# Side-chain edits to a minibinder for sigma factor SigJ

A lone phenylalanine stands out in the arginine-rich site on RNA polymerase sigma factor SigJ examined here. It lies on a helix that, together with a neighbouring loop, faced a 64-residue minibinder.

Target sequence: MAERRRLLNLGYRMLGSVQDAEDVVQETYARWYALSEAQQRVIVTPLAWLTRVASRICLDQLASARVRRERYTGEWLPEPVRGGTTWTSAAGAGRTSGTGGDDPADRITLDESVSMGMLVILDSVTPAERVAFVLHDVFGTPFTEIAETVGRSPAACRQLASSARRRLAERRPVGGTTTEHRQVVSAFREACETGDLDSLVALLDPAVESRSDGGGKVRAALRPIAGADKVARFLLGLLRREPDVELVEEDINGTPGVTVAIAGTTIAVLAADVRDGLITDLWLVVNPDKLRAWTGTSTDTPTAR

Starting binder: MTEELREIVEDDDPDWSDTINVLFDAFDDADDEDKEELNEIIDLYLRDDERKEDALKEFVRRHS

Structure prediction before any mutation:
């Protein structure tokens, strides 16, 4: 089970979708069990083999996804995951890899690598860059092994990971503490519940950006909305539309966020980045296809068209 | 910017998601008097108020 969980976490960070990551894991094991027992016995490190196969499948799926997303209605955001041990600490705690690249001092943590902000930035890099970065910086895979998956030299794979890492550093300045983030999100939820525009504006960076993913299935802004006053008015106006909304603080992708529910059905998941006590980014996932794990169903959300 | 709003008012079945972005764009370009009125129209759209389309039509008519 530790191997399956590790592959699932690898697939999610590469693809941004729980369902796609589960499909990759299942296909990877299907290929393993399609080998004869003799073929399985000559594979010296099954975990390394499984990782290479899963990563190749992810690489191919990323290439296809880029084409499909040209036709996606509005912003495409990663599928959010609930806090807990499945996505944040479990793969680290259950790590069974014996690779020489597993120096903790040289890697980012699983908790840092699952954040919505990081996954959004990773969607802007190439498939090869994303795969190389996730395998090396998150999972400690040596570049010689990554080279076999990506089909390039080890030196080229190092450059791919470096390029992704540079993109992340450009787009995500160092933020505050987890305590600071939770305090800001709690104040944000309170301002939203009370409809206090001035309090909400005060929590938002002047250049804050809100991105909404409705998938063409529910009403959502098609382009980012930028600016503290506009974002605050946008959020409060949407909340006033439904008199019985319930706002719940929950960990979303390992950091504090807010879920919005009506009659027990989650209709939105709001993830946030916080820097210097202010929200700099908001990601509103309202596409019901990405909220199934939060409610188990797509229900009663108004159609965007 | 009034041209894009005019197109929306003349559309038989305007898309809400596109309209909200066009409204925020028009807000950015507007003078202070129009900003106040556009804020009210934006609020009607966000709340999905029955008056939203009529309010927008009247705004466009006055700026034709």
């Amino acid at each position: 089970m530790a191997e399956r969980r590790r592959l699932l976490n690898l697939g999610y960070r590469m693809l941004g979708s729980v369902q796609d990551a589960e499909d990759v894991v299942q296909e990877t094991y299907a290929r393993w069990y399609a080998l004869s027992e003799a073929q399985q016995r000559v594979i010296v490190t099954p975990l390394a083999w499984l990782t290479r196969v899963a990563s190749r499948i992810c690489l191919d799926q990323l290439a296809s996804a880029r084409v499909r997303r040209e036709r996606y209605t509005g912003e495409w955001l990663p599928e959010p995951v609930r806090g807990g041990t499945t996505w944040t600490s479990a793969a680290g705690a259950g790590r069974t890899s014996g690779t020489g690249g597993d120096d903790p001092a040289d890697r980012i943590t699983l908790d840092e690598s699952v954040s919505m902000g990081m996954l959004v930035i990773l969607d802007s890099v190439t498939p090869a860059e994303r795969v190389a970065f996730v395998l090396h910086d998150v999972f400690g895979t040596p570049f010689t092994e990554i080279a076999e998956t990506v089909g390039r030299s080890p030196a080229a794979c190092r450059q791919l990971a470096s390029s992704a890492r540079r993109r992340l550093a450009e787009r995500r300045p160092v933020g505050g503490t987890t305590t600071e983030h939770r305090q800001v999100v709690s104040a944000f939820r309170e301002a939203c519940e009370t409809g206090d525009l001035d309090s909400l504006v005060a929590l938002l960076d002047p250049a804050v950006e809100s991105r909404s993913d409705g998938g063409g299935k529910v009403r959502a802004a098609l382009r980012p909305i930028a600016g503290a006053d506009k974002v605050a008015r946008f959020l409060l106006g949407l909340l006033r539309r439904e008199p019985d909304v319930e706002l719940v603080e929950e960990d979303i992708n390992g950091t504090p966020g807010v879920t919005v529910a009506i009659a027990g059905t989650t209709i939105a998941v709001l993830a946030a980045d916080v820097r210097d006590g202010l929200i700099t980014d908001l990601w509103l996932v309202v596409n019901p296809d990405k909220l199934r794990a939060w409610t188990g169903t797509s229900t009663d959300t108004p159609t965007a068209r | 910017m009034t041209e894009e709003l005019r197109e929306i008012v003349e559309d038989d079945d305007p898309d809400w998601s596109d309209t909200i972005n066009v409204l925020f764009d028009a807000f950015d370009d507007a003078d202070d008097e129009d900003k106040e009125e556009l804020n009210e129209i934006i609020d009607l759209y966000l709340r999905d108020d029955e008056r939203k389309e009529d309010a927008l039509k009247e705004f466009v008519r006055r700026h034709s």

All structures and outcomes below were predicted computationally, and binding was never measured. Residues numbered up to 64 belong to the binder, and all higher numbers to the target.

The target loop spans Arg219 to Ile225, and the helical part of the site, which bears Phe234, spans Lys230 to Arg241. Initially, binder helix 2 touched both, while helix 3 lay against the target helix. Each edit was made to the best design so far.

## L46A

Leu46, in binder helix 3, rested against Phe234, Gly237 and Leu238. With alanine here, predicted affinity increased, and the edit was kept. Ala46 touched Arg233, and its backbone hydrogen-bonded to Arg240. Elsewhere, Ile42 reached Arg233, Asn21 reached Ile225, and Lys52 approached the like-charged Arg241. The smaller side chain probably let the binder settle differently against the target helix.

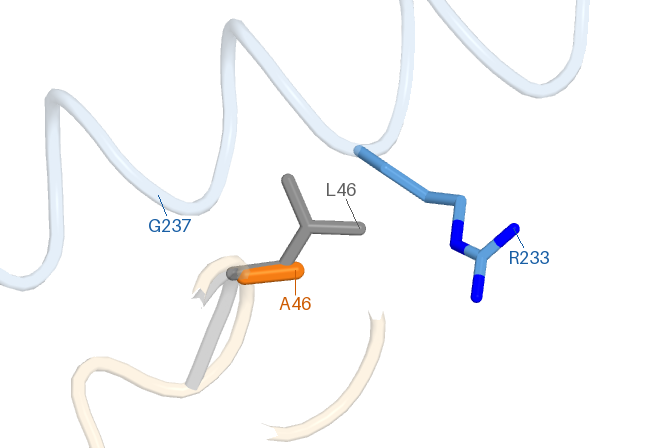
L46A near target Arg233 and Gly237, with the old binder overlaid on the new pose, the old side chain gray, the new one orange and target residues blue. Only one of the repeated predictions is pictured each time, with dashes for its possible hydrogen bonds; the text counts only contacts that most of the models share.

## F24D

Phe24, in helix 2, lay against Ile225 and Lys230. Aspartate was predicted to be very harmful. The binder could no longer be placed reliably, perhaps because a short, charged group cannot replace a ring against nonpolar atoms.

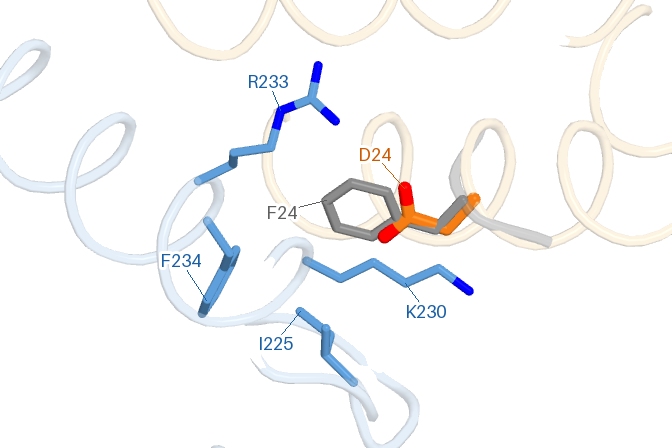
F24D overlaid on the earlier design's pose, with target Ile225, Lys230, Arg233 and Phe234.

## F24S

The same ring, touching Ile225 and Lys230, was changed to serine. Predicted binding was reduced. Ser24 touched and hydrogen-bonded to Lys230, but both it and Asn21 lost Ile225, and several polar contacts shifted. The new hydrogen bonds apparently did not repay the lost packing.

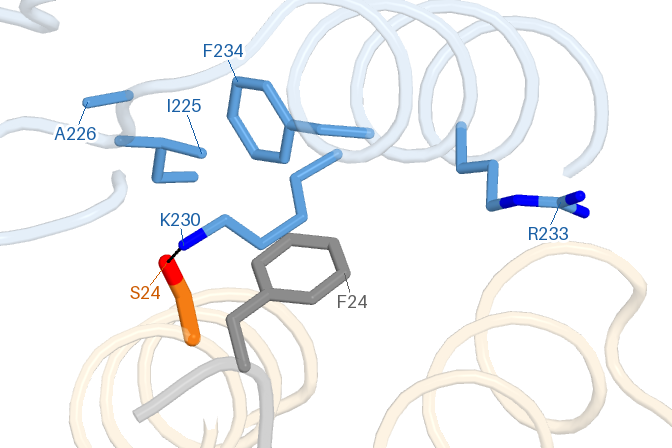
F24S with target Ile225, Ala226, Lys230, Arg233 and Phe234.

## N21Q

Asn21, in helix 2, touched Ile225 and hydrogen-bonded to the Arg223 backbone. The modelled interface improved with glutamine, which was carried forward. Gln21 lay along Ala221, Arg223 and Ile225 and bonded to the backbones of Leu222, Arg223 and Pro224. An Asp15–Arg219 salt bridge and an Ala46–Gly237 backbone hydrogen bond appeared, while a Glu4–Arg223 bridge was lost. The extra methylene likely brought the amide within better reach of the loop's exposed backbone.

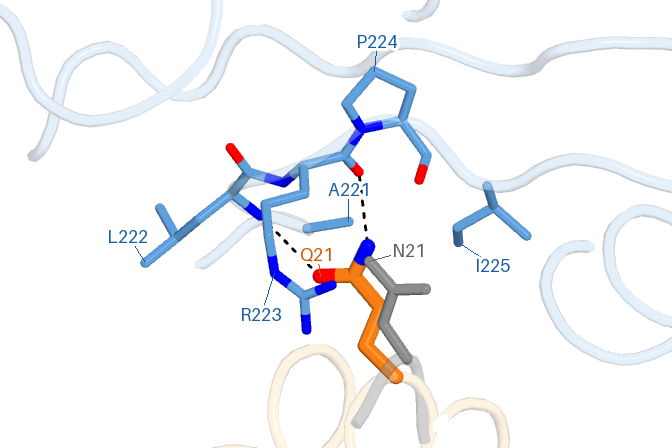
N21Q with the target loop from Ala221 to Ile225.

## D13R

Asp13, in a binder loop, formed a salt bridge with Arg219. Reversing its charge left predicted binding essentially unchanged, and aspartate stayed. Arg13 made no stable target contact, suggesting that the bridge had contributed little.

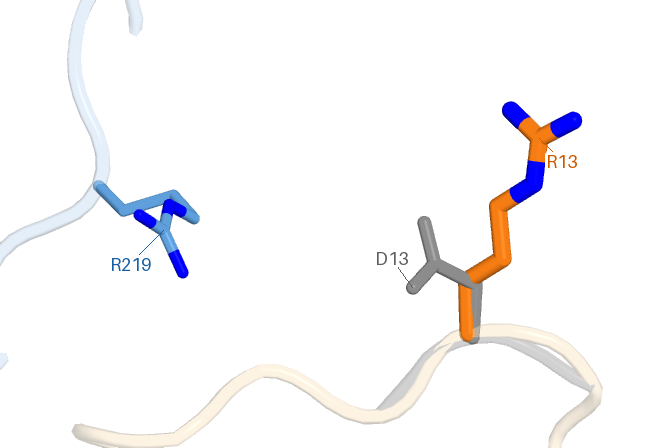
D13R with target Arg219.

## D25E

Asp25, in helix 2, paired with Arg223. Glutamate was predicted to be harmless but was not adopted. The salt bridge survived, although Gln21 lost Ala221. The flexible arginine could presumably accommodate either length of acid.

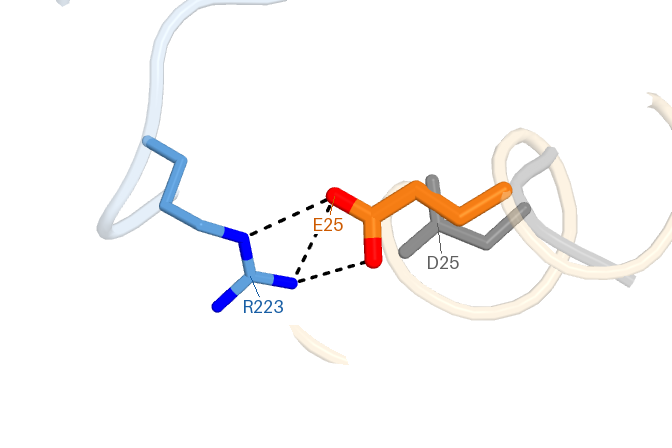
D25E with target Arg223.

## F24V

Valine replaced Phe24, the ring against Ile225 and Lys230. Predicted affinity decreased sharply, and no dependable binding arrangement emerged. Hydrophobicity alone seemed insufficient, since valine is short, branches near the backbone and suits helices less well.

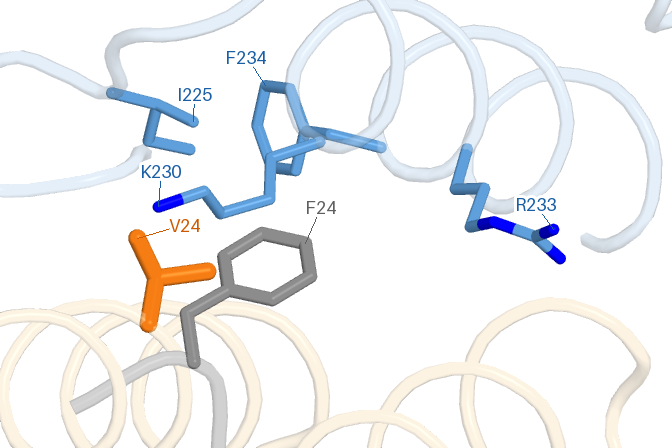
F24V with target Ile225, Lys230, Arg233 and Phe234.

## F24G

Glycine removed the Phe24 side chain that met Ile225 and Lys230. The modelled interface deteriorated severely. Gly24 only grazed Lys230, and Gln21 lost its Ala221 contact and its hydrogen bond to Leu222. Missing packing and a more flexible helix may both have contributed.

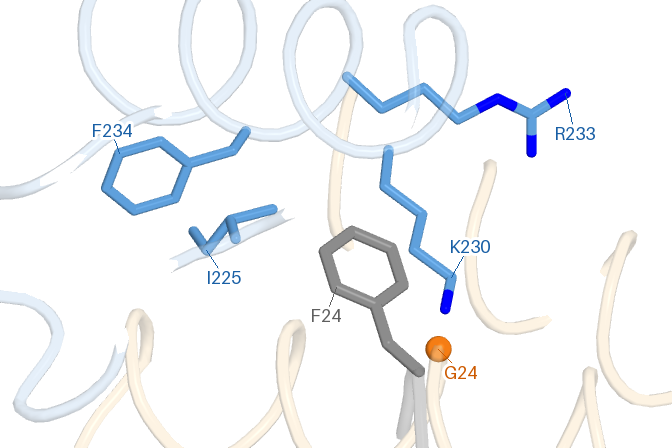
F24G with target Ile225, Lys230, Arg233 and Phe234.

## N39D

Asn39, in helix 3, hydrogen-bonded to Arg233. With aspartate, predicted binding was about the same, so asparagine remained. Asp39 formed a salt bridge with Arg233, but the added attraction may have been offset by the cost of taking water away from a charge.

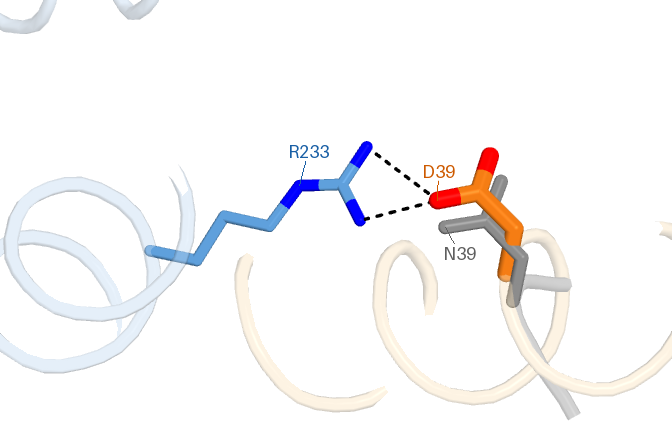
N39D with target Arg233.

## R47W

Arg47, in helix 3, made only glancing contact with Arg240. Tryptophan was expected to reduce affinity and was not kept. Trp47 settled against Arg240, but the Ala46–Gly237 backbone bond and the packing of Asp48 against Arg241 disappeared. The bulky ring may have held the helices apart.

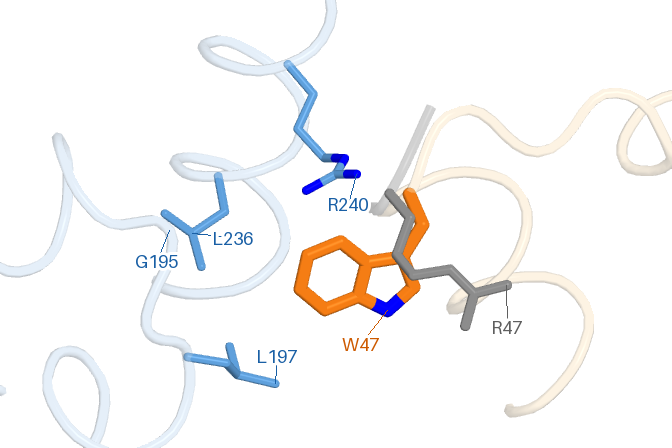
R47W with target Gly195, Leu197, Leu236 and Arg240.

## D15N

Asp15, in the loop before helix 2, lay against Arg219 and formed a salt bridge with it. Neutral asparagine left predicted affinity roughly level and was not adopted. Asn15 kept the contact without the bridge, so the charge appeared dispensable.

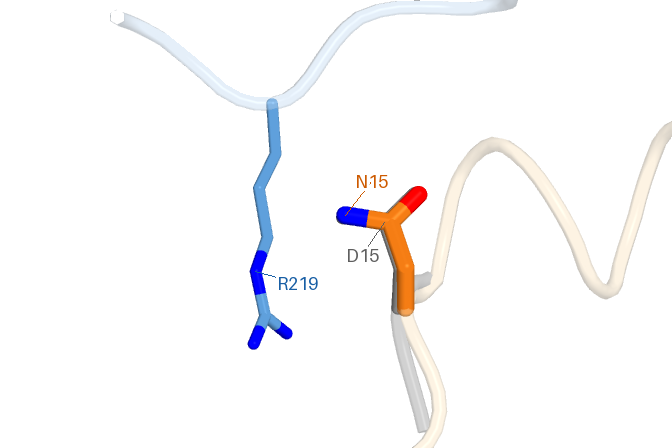
D15N with target Arg219.

## A46M

Ala46 touched Arg233 and shared a backbone hydrogen bond with Gly237. Lengthening it to methionine reduced predicted binding, and alanine was retained. Met46 still met Arg233, and the Asn39 backbone gained a hydrogen bond to that arginine, but the Gly237 bond was lost. As with leucine, a larger side chain probably hindered close approach.

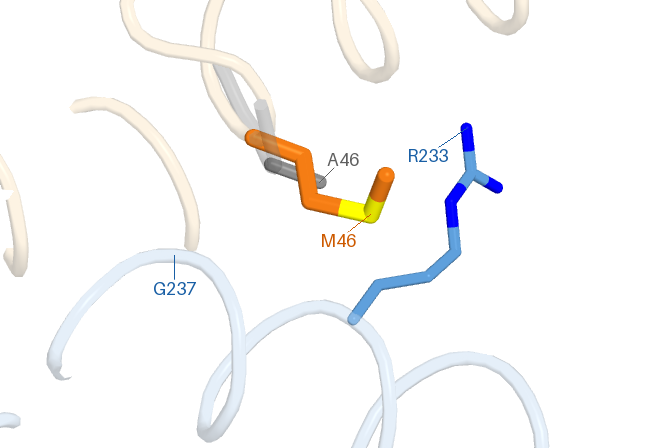
A46M with target Arg233 and Gly237.

## W16F

Trp16, in helix 2, had begun against Arg219, Ala220 and Leu238, but now sat among Phe234, Gly237, Leu238 and Arg241. Phenylalanine improved predicted binding and joined the best design so far. Phe16 kept the same partners, and the Tyr45 backbone gained a hydrogen bond to Arg241. The smaller ring may have fitted this largely nonpolar patch more comfortably, though the contacts offered little explanation.

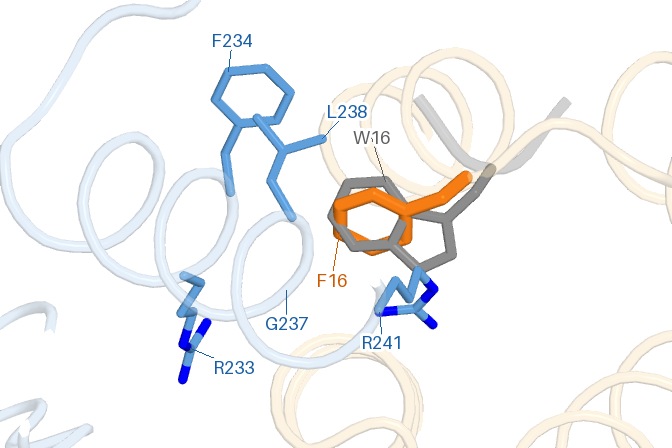
W16F with target Arg233, Phe234, Gly237, Leu238 and Arg241.

## K52N

Lys52, in helix 4, held its positive charge near Arg241. Asparagine made no appreciable difference to predicted affinity, and lysine stayed. Asn52 merely brushed Arg241, and the repulsion it removed had probably been weak.

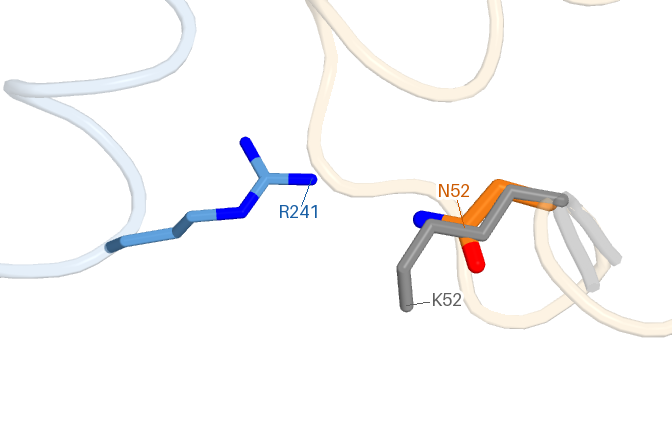
K52N with target Arg241.

## F24W

Phe24, still against Ile225 and Lys230, was enlarged to tryptophan. The modelled interface deteriorated, and the edit was dropped. Trp24 kept both partners, but Ile20 lost Phe234, while Asn39 and Ile42 lost their contacts with Arg233. The larger ring seemingly displaced neighbouring parts of the binder.

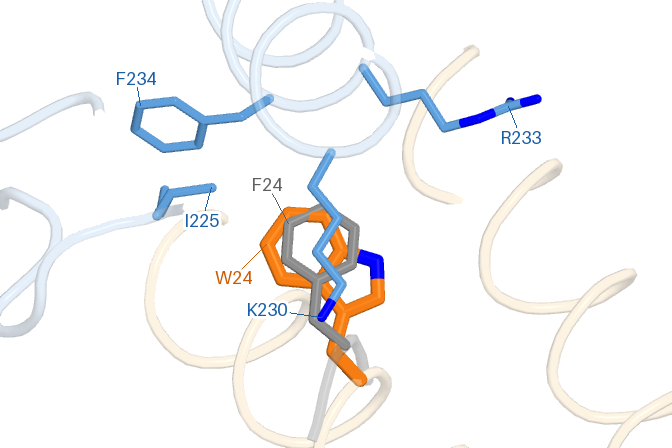
F24W with target Ile225, Lys230, Arg233 and Phe234.

## F16K

Lysine replaced Phe16 among Phe234, Gly237, Leu238 and Arg241. This was expected to reduce affinity greatly, and the binder's position became uncertain. A positive charge was likely ill-suited to a nonpolar patch bordered by arginine.

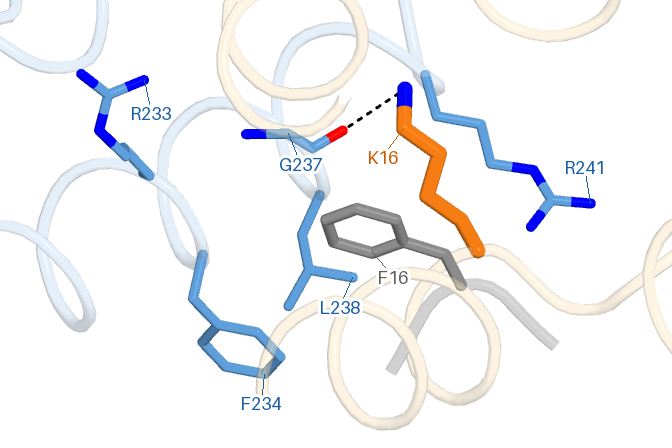
F16K with target Arg233, Phe234, Gly237, Leu238 and Arg241.

## D15N

Asp15, which now touched Arg219 without a salt bridge, was again changed to asparagine. Predicted binding was effectively unchanged, and the edit was not kept. Asn15 stayed against Arg219, again suggesting little need for charge here, while Ile42 lost Arg233 at no evident cost.

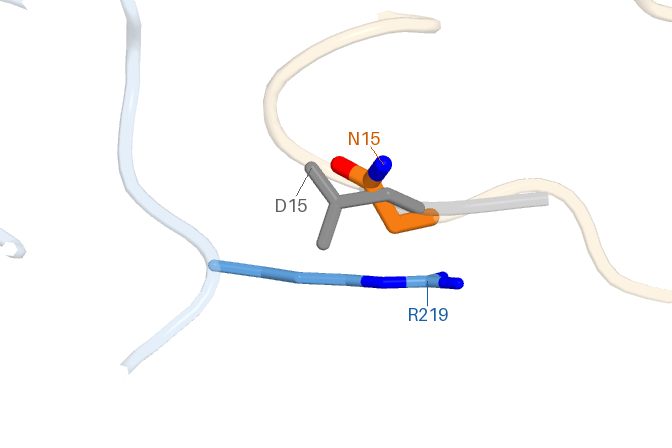
D15N beside target Arg219.

## W16F+N21Q+L46A

The best design overall combined these edits, giving a confidently modelled interface and greatly improved predicted binding relative to the start.

Final binder: MTEELREIVEDDDPDFSDTIQVLFDAFDDADDEDKEELNEIIDLYARDDERKEDALKEFVRRHS

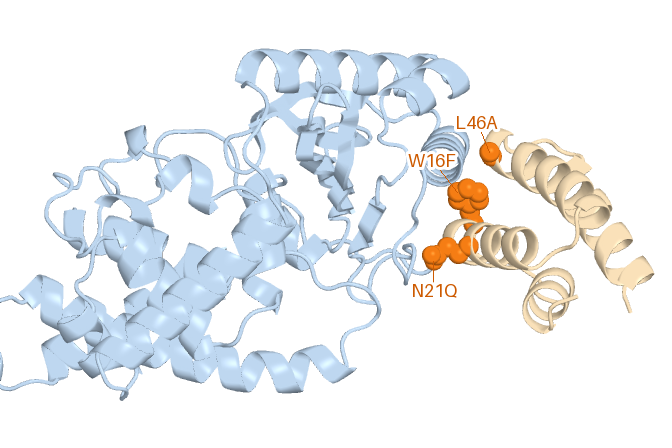
The final complex, with the target pale blue, the binder pale orange and the W16F+N21Q+L46A side chains as orange spheres.

## What the predictions favored

On binder helix 2, the predictions favored phenylalanine at position 16, against Phe234 and Leu238, and at position 24, against Ile225 and Lys230. Tryptophan did less well at both. Between them, glutamine was preferred to asparagine at position 21, where it hydrogen-bonded along the target loop's backbone. On helix 3, a small alanine was preferred at position 46, opposite Gly237.

Acidic residues complemented the basic site, but individual edits at positions 13, 15, 25, 39 and 52 hardly moved predicted affinity, suggesting that fit mattered more than any one charge tested. The predictions argued against lysine at position 16, against aspartate or other small side chains at position 24, and against long side chains at position 46 or tryptophan at position 47.